# Two Helices Against an ESAT-6-Like Protein: Substitutions at the Interface

The starting design is a 65-residue minibinder made of two helices joined by a short loop. Its target is an ESAT-6-like protein from Nonomuraea, itself largely helical. Everything here, structures and outcomes alike, comes from computer prediction; no binding has been measured.

Target sequence: MGAEPQTQVSEADLKAAIGLIEDAATKLRTIQRDLDTAGATLKTSWVGQSEAAFHAVHVKWHERMDVILGSLHRLAENIGSSGKNYAAFNQERAEAMNHIAQLISAKPL

Starting design: NPIIEALETLADRLEENADYLETEILEELADDPEIEEEFSDPLPKVRRILRRVRRAVRRVIRALR

The predicted pose of the binder on its target:
Amino acid sequence: MGAEPQTQVSEADLKAAIGLIEDAATKLRTIQRDLDTAGATLKTSWVGQSEAAFHAVHVKWHERMDVILGSLHRLAENIGSSGKNYAAFNQERAEAMNHIAQLISAKPL
Amino acid sequence: NPIIEALETLADRLEENADYLETEILEELADDPEIEEEFSDPLPKVRRILRRVRRAVRRVIRALR
């Protein structure tokens, strides 16, 4: 007669996963910003075809990064749902979710 | 369970999107090595970051099973 289920997720495990997801979202936005800055710097030396090619790739990069950030948000939501019984965890989850949402909405158009 | 399925699906799609990003950018612009070089550092970093996320999600999935 086991008193505790072997599969029960601890609050610490859920917190670590959500924190790592938030950290990943921040790092991805930083990478995107650094690439935007590098592209703007190189634009002064590119003409014609090369500028157009970079722009096309840059648009695809931004579109895919938006999808990835949305998926990170949904991963954090689903992890949080599995941990509904932990009040302190729910507070920290809400803060992480808000931060990821701010990262998504802060991107240039 | 539905939460486990959602986590598995999202983790798999995260890796697929990282692979797609790298492949599409490199293959579509393979004729432009200067552009390809500019993305040569950011793409592996994205892939590494997302692998860590997937690993953490899989740990949660195992604990829920």

In the modelled complex, both binder helices lie along the target. Helix 1 sets Leu10 and Leu14 near the target's Leu72 and Leu75, while Ile25 and Leu29 meet the target's Val57. Its Asn17 hydrogen-bonds to the target's Arg64, and Glu24 and Glu28 each form a salt bridge with the target's Lys60. Helix 2 is greasier: Phe39 and Val46 sit against the target's Trp61, Ile49 against its Ala24 and Leu28, and Val53 and Ala56 against its Leu20. Each mutant below is compared with the running best, which at first is this design.

## D32E with L64A

Asp32, in the loop, only grazes the target's Ala53. Leu64, near the end of helix 2, rests on the target's Ser82. The substitutions lengthen the first side chain and shorten the second. Does the D32E, L64A variant hold on to the target more tightly?

Seemingly not; its predicted grip stays similar, and the running best is unchanged. Glu32 now hydrogen-bonds to the target's Ser50, while Ala64 has only faint contacts around the target's Gln8. A small polar gain may offset a small loss of packing, though the pair cannot show this.

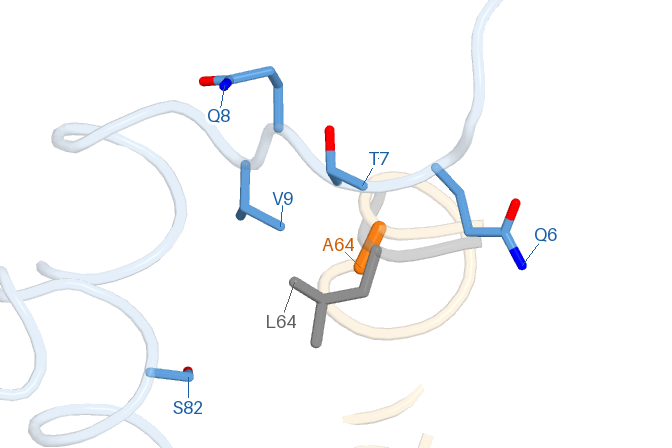
The L64A substitution, with the old side chain in gray, the new one in orange and the target's residues, including Ser82 and Val9, in blue. The close-ups each come from a single predicted structure, whose polar contacts are dashed; the description keeps to bonds found in a majority of the models.

## I35M with I49L

Ile35 opens helix 2 against the target's Trp46 and Phe54. Ile49, further along, packs on the target's Ala24, Lys27 and Leu28. Both substitutions keep the side chains nonpolar but change their shape. Can you tell me, please, whether binding gets worse or better with this variant?

Worse, most likely, so the running best stays. Met35 keeps both of its neighbors, while Leu49 trades the target's Ala24 for Ile31. The whole pose shifts, and Leu7, Leu10 and Leu14 on helix 1 lose contacts with the target's Asn78, Arg74 and Leu72. As polarity hardly changes, shape is the likelier cause, but which substitution matters more is unclear.

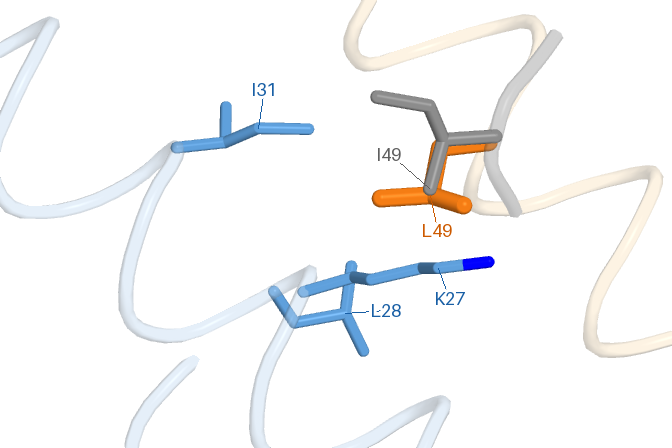
The I49L substitution near the target's Lys27, Leu28 and Ile31, with the old binder laid onto the new pose.

## N17Y with V53F

Asn17, midway along helix 1, hydrogen-bonds to the target's Arg64 and also packs on its Ile68. Val53, on helix 2, sits between the target's Leu20 and Leu72. Both positions receive a large aromatic ring. Would N17Y and V53F tighten or loosen the grip on the target?

Loosen it, and by a wide margin, according to the prediction; the running best stands. The model offers no trustworthy placement for the mutant, so its new contacts cannot be read. Two rings where smaller side chains fitted may simply be too much bulk, with the blame undivided.

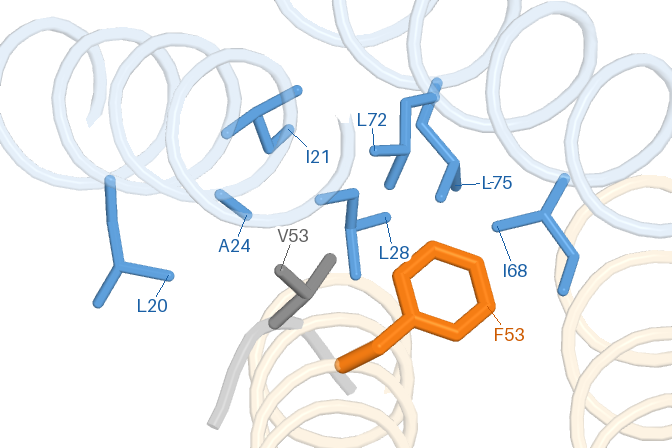
The V53F substitution near the target's Leu20 and Leu72, with the variant laid onto the earlier design's pose.

## N17W with L29I

Asn17 is again exchanged, along with its hydrogen bond to the target's Arg64, this time for Trp. Leu29, near the end of helix 1, packs on the target's Val57 and becomes Ile. Does the N17W, L29I variant hold on to the target more tightly?

Seemingly not; its grip is predicted to loosen greatly, and the running best is kept. Again the modelled pose is too uncertain to describe. Trp is far larger than Asn, so crowding beside Arg64 is a reasonable suspicion, while L29I is a milder change of shape.

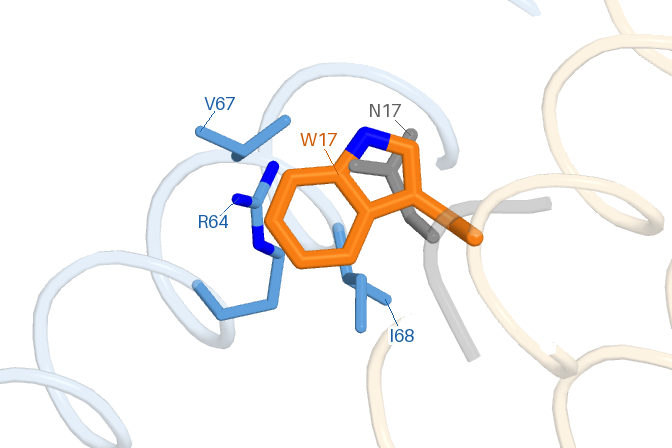
The N17W substitution near the target's Arg64, Val67 and Ile68, with the variant laid onto the earlier design's pose.

## L50V with V57F

Leu50 packs on the target's Ile68, and Val57, two turns later on helix 2, packs on its Leu75. One substitution trims a nonpolar side chain; the other enlarges one. Can you tell me, please, whether binding to the target gets worse or better with the L50V, V57F variant?

Worse, most likely, and the running best remains. No reliable interface emerges from the model. Both side chains remain nonpolar, so a mismatch in size is the plausible reading: too little at one position, too much at the other, or both.

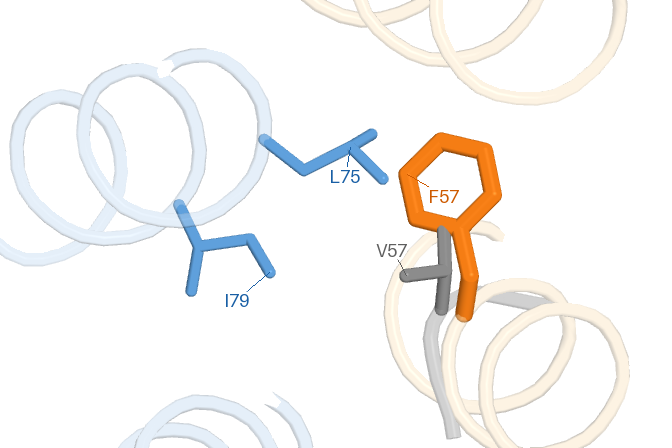
The V57F substitution, with the target's Leu75 and Ile79 drawn.

## L43Y with I49L

Leu43 lies on the target's Trp61. Ile49 still packs on the target's Ala24, Lys27 and Leu28. The substitutions put a Tyr at the first position and a Leu at the second. Would they tighten or loosen the grip on the target?

Loosen it, probably by a lot, so the running best does not change. The predicted complex is too unsettled to show where either new side chain goes. Tyr brings both bulk and a polar hydroxyl to a spot where Leu met an aromatic surface, which may not suit it. I49L also accompanied a poorer prediction earlier, again with a partner.

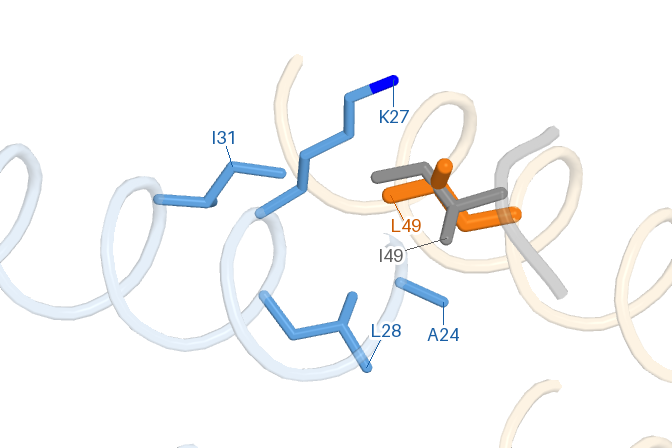
The I49L substitution near the target's Ala24, Lys27, Leu28 and Ile31, with the variant laid onto the earlier design's pose.

## E38L with I49F

Glu38, early in helix 2, makes only slight contact with the target's Leu35, Leu42 and Phe54, all nonpolar. Ile49 keeps its place by the target's Ala24 and Leu28. This mutant swaps the charge for Leu and the Ile for Phe. Does it hold on to the target more tightly?

Seemingly not; its grip is expected to loosen severely, and the running best stays put. With no dependable pose, the contacts leave the cause open. Phe is bulkier than Ile and may crowd position 49, so this result says little about Leu at position 38.

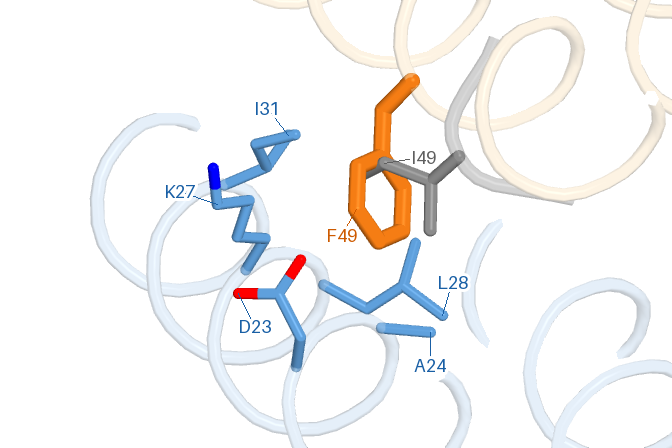
The I49F substitution, with target residues including Ala24, Lys27, Leu28 and Ile31 drawn.

## N17T with V60I

Asn17 and its hydrogen bond to the target's Arg64 come up once more, with the smaller Thr as replacement. Val60, late in helix 2, packs on the target's Leu14 and grows into Ile. Can you tell me, please, whether binding gets worse or better with the N17T, V60I variant?

Worse, most likely; the running best holds its place. The interface is not modelled with enough certainty to follow either residue. Thr is polar, like Asn, but lacks its amide group, so the partnership with Arg64 may suffer. V60I could contribute as well.

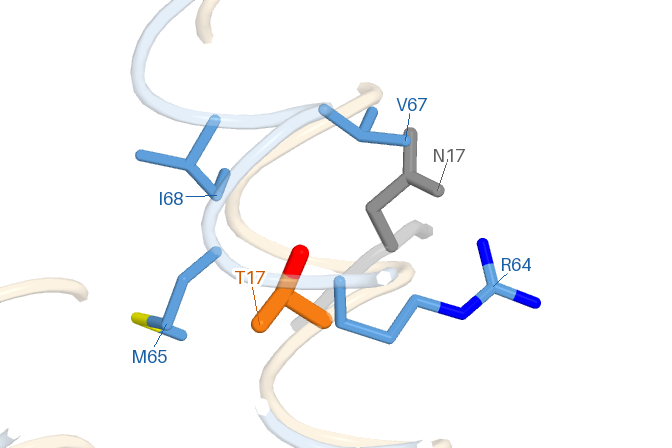
The N17T substitution, with the target's Arg64, Met65, Val67 and Ile68 drawn.

## L21W with F39K

Leu21 on helix 1 packs on the target's Trp61 and Arg64. Phe39 on helix 2 reaches four target residues: Leu35, Phe54, Val57 and Trp61. The first becomes a larger aromatic, the second a positive charge. Would L21W and F39K tighten or loosen the grip on the target?

Loosen it, by the model's estimate, leaving the running best as it was. The new arrangement cannot be resolved with confidence. Lys in place of Phe puts a charge into a nonpolar, aromatic pocket, a likely penalty, though Trp21 may add its own.

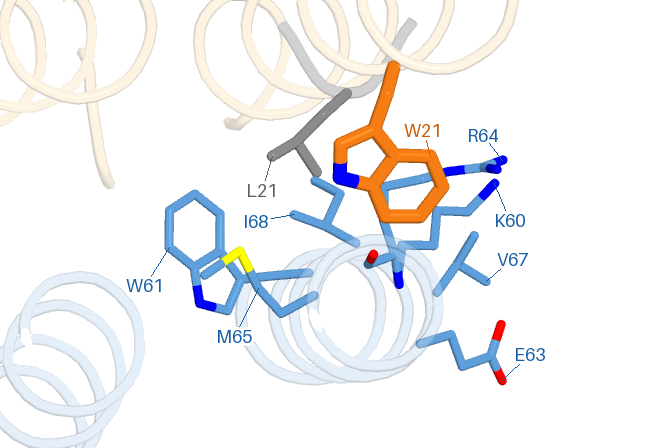
The L21W substitution near the target's Trp61 and Arg64, with the variant laid onto the earlier design's pose.

## E28K with L29F

Glu28 forms a salt bridge with the target's Lys60, and its neighbor Leu29 packs on the target's Val57. The substitutions reverse the charge at one position and add a ring at the other. Does the E28K, L29F variant hold on to the target more tightly?

Seemingly not; a much looser grip is predicted, and the running best is retained. The model commits to no clear pose. Lys28 would place a positive charge where a negative one had faced Lys60, so repulsion is a natural inference, but Phe29 is not cleared of blame.

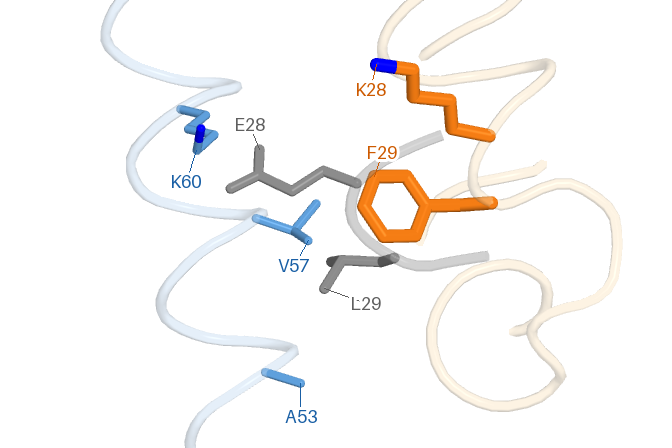
The L29F and E28K substitutions near the target's Ala53, Val57 and Lys60, with the variant laid onto the earlier design's pose.

## L7N with A56Y

Leu7, near the start of helix 1, packs on the target's Asn78. Ala56, on helix 2, nestles against the target's Ala17 and Leu20. Here a nonpolar side chain turns polar, and a tiny one turns into Tyr. Can you tell me, please, whether this makes binding worse or better?

Worse, most likely, and the running best carries on. The mutant's contacts remain uncertain. Ala56 sits close to the target, so a Tyr there probably lacks room; the effect of Asn7 cannot be separated from it.

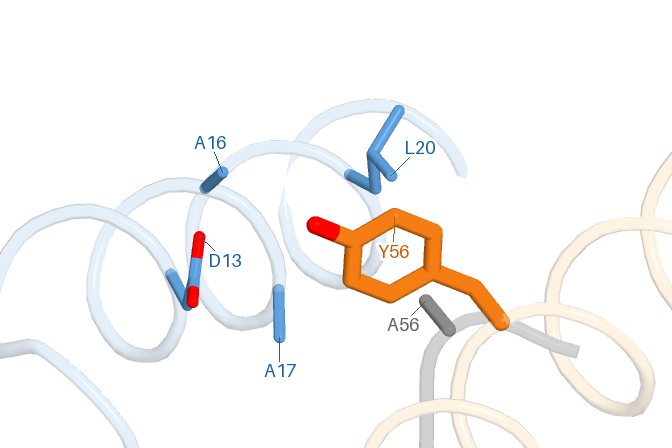
The A56Y substitution, with the target's Asp13, Ala16, Ala17 and Leu20 drawn.

## L14K with E24F

Leu14 packs on the target's Leu72, and Glu24 pairs with the target's Lys60 in a salt bridge. The substitutions bring a charge to the first site and take one from the second. Would L14K and E24F tighten or loosen the grip on the target?

Loosen it, and heavily, the prediction suggests; the running best persists. No firm pose is available to show what replaces the old contacts. Both changes run against their surroundings, with a charge set beside leucines and a salt bridge given up, so either or both could be responsible.

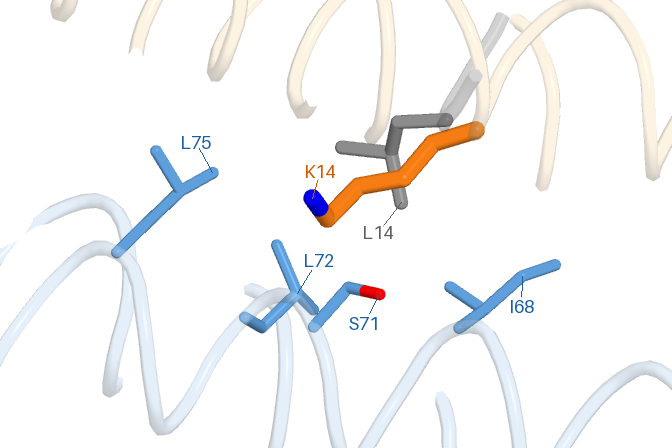
The L14K substitution, with the target's Ile68, Ser71, Leu72 and Leu75 drawn.

## I25L with A63I

Ile25 on helix 1 packs on the target's Val57 and Trp61. Ala63, near the end of helix 2, reaches the target's Val9. One substitution reshapes a nonpolar side chain and the other enlarges one. Does the I25L, A63I variant hold on to the target more tightly?

Seemingly yes, and this mutant becomes the running best, with Leu25 and Ile63 in place. Leu25 keeps both of its predecessor's contacts, while Ile63 now packs on the target's Ser10 and Asp13. Leu10 also gains the target's Ser71. The larger side chain at 63 probably fills space that Ala left open, though the two changes are not tested apart.

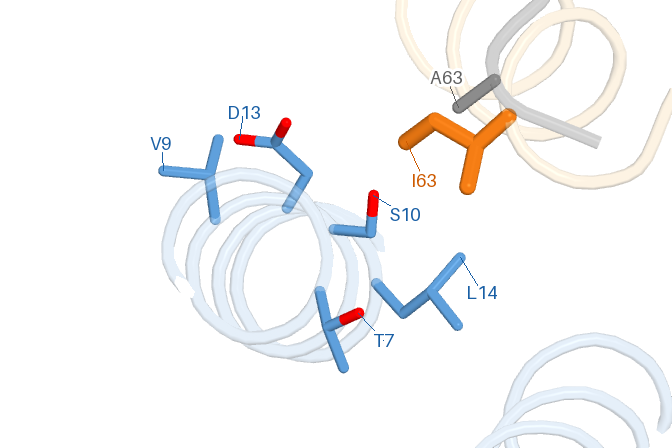
The A63I substitution, with target residues including Val9, Ser10 and Asp13 drawn.

## V46I with I63A

Val46, at the middle of helix 2, touches the target's Leu28, Ile31, Trp61 and Met65. Ile63 packs on the target's Ser10 and Asp13. Val46 gains a carbon, and position 63 returns to Ala. Can you tell me, please, whether binding gets worse or better with the V46I, I63A variant?

Worse, most likely, and by a large step, so the running best keeps Val46 and Ile63. Ile46 loses the target's Met65, and Ala63 only brushes Ser10 and Asp13. Asn17 and Ala56 also give up packing on the target's Arg64 and Leu20. Lost bulk at 63 is a likely factor, with V46I a possible second.

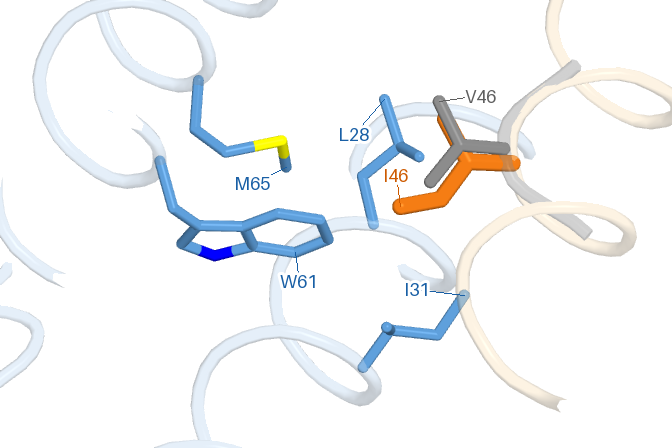
The V46I substitution, with the target's Leu28, Ile31, Trp61 and Met65 drawn.

## L25V with V46I

Leu25 packs on the target's Val57 and Trp61, and Val46 still has its four target neighbors. Position 25 becomes the shorter Val, while position 46 takes Ile again. Would L25V and V46I tighten or loosen the grip on the target?

Loosen it, as far as the model can tell, and the running best stays the same. Val25 keeps Val57 but no longer reaches Trp61, and Ile46 again misses Met65. A shorter side chain at 25 plausibly explains the first loss. Renewed contacts from Leu7 to the target's Asn78 and from Ile35 to its Ser50 do not make up the difference.

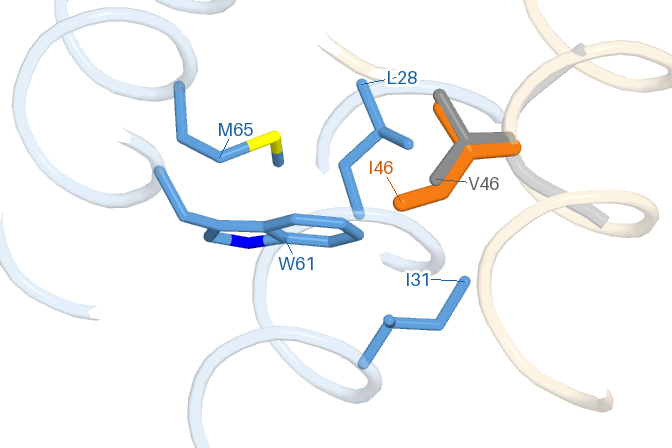
The V46I substitution beside the target's Leu28, Ile31, Trp61 and Met65.

## L25N with E38I

Leu25 has its two nonpolar neighbors, the target's Val57 and Trp61. Glu38 packs on the target's Leu42. This mutant exchanges the Leu for a polar Asn and the Glu for a nonpolar Ile. Does it hold on to the target more tightly?

Seemingly yes; a firmer grip is predicted, and the mutant takes over as the running best. Ile38 packs on the target's Leu42 and Phe54, a match of nonpolar surfaces that may explain the gain. Asn25 touches Val57 and Lys60 instead of Trp61, and nearby Glu24 now forms a salt bridge with the target's Arg64. Whether Asn25 helps or is merely tolerated stays open.

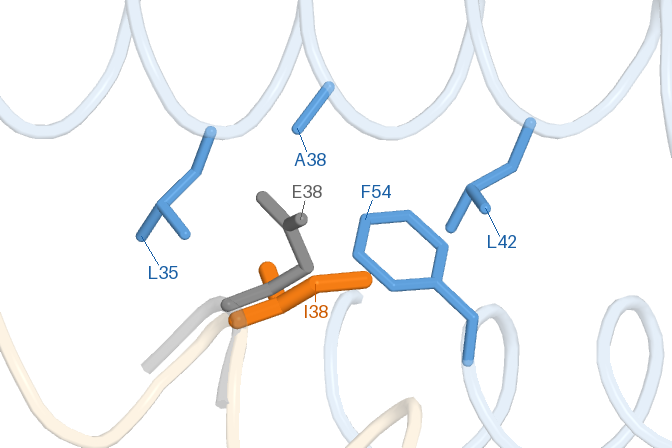
The E38I substitution, with the target's Leu35, Ala38, Leu42 and Phe54 drawn.

## I38E with I63A

Ile38 packs on the target's Leu42 and Phe54, and Ile63 on its Asp13. The substitutions return both positions to the residues of the starting design, while Asn25 remains. Can you tell me, please, whether binding to the target gets worse or better with the I38E, I63A variant?

Worse, most likely, and by a large margin; the running best is kept. Glu38 still touches Leu42 and Phe54, but a charge suits those nonpolar partners poorly. Ala63 reaches only Ser10. Pro42, Val53 and Ala56 also lose contacts with the target's Leu35 and Leu20, and a new hydrogen bond from Asp32 to the target's Ser50 does not compensate.

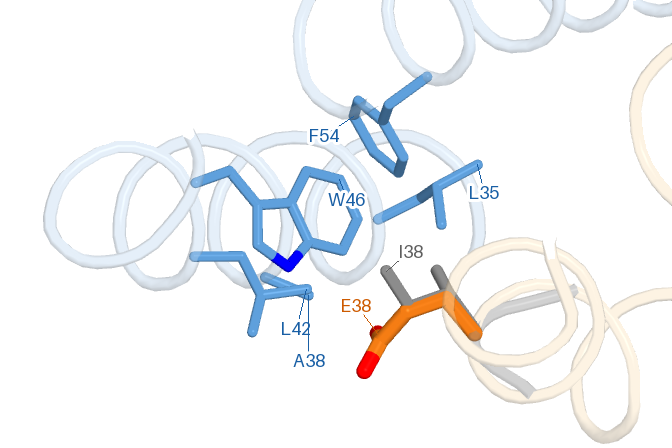
The I38E substitution, with target residues including Leu42, Trp46 and Phe54 drawn.

## The best design and what this target wants

The overall best is the L25N, E38I mutant. It differs from the starting design by Asn25, Ile38 and Ile63, and it is predicted to bind far better.

Best design: NPIIEALETLADRLEENADYLETENLEELADDPEIEEIFSDPLPKVRRILRRVRRAVRRVIRILR

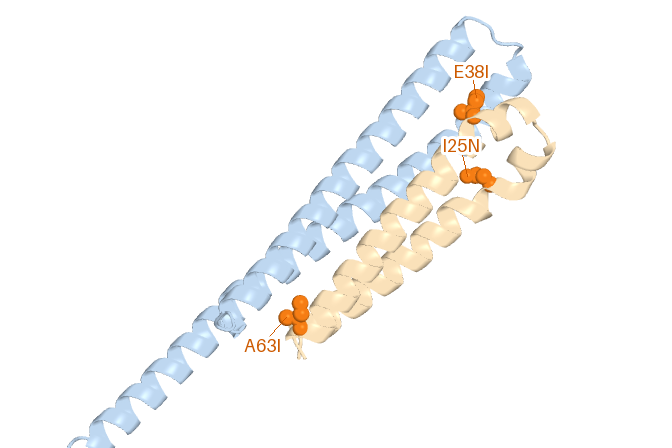
The whole final complex, with the target in pale blue, the binder in pale orange and the side chains that differ from the start as orange spheres.

The predictions favor a nonpolar stripe along helix 2. Phe39, Leu43 and Val46 gather around the target's Trp61, while Ile49, Val53 and Ala56 follow its Ala24, Leu28 and Leu20. These positions seem to want nonpolar side chains of the size they already have: every replacement tried there scores worse, though always alongside another change. Ala56 in particular appears to need something small.

Two positions on that helix seem to reward more nonpolar surface. Ile63 beats Ala in one direction and loses to nothing when reversed, and Ile38 suits the target's Leu42 and Phe54 better than Glu does. Both readings rest on paired substitutions, and the poor showing of Leu38 came with Phe49.

Helix 1 asks for a mixture. Leu14 belongs against the target's Leu72, and Asn17 beside its Arg64, where Tyr, Trp and Thr all accompany weaker predictions. Glu24 and Glu28 suit the positive patch formed by the target's Lys60 and Arg64. Position 25 is more forgiving, since Ile, Leu and Asn all appear in running bests.

What to avoid, on this evidence, is a positive charge facing Lys60 or buried among nonpolar residues, and large rings in spaces already filled. Even small changes of shape deserve caution. Position 64 looks less demanding, as its trimming to Ala, together with D32E, makes little predicted difference.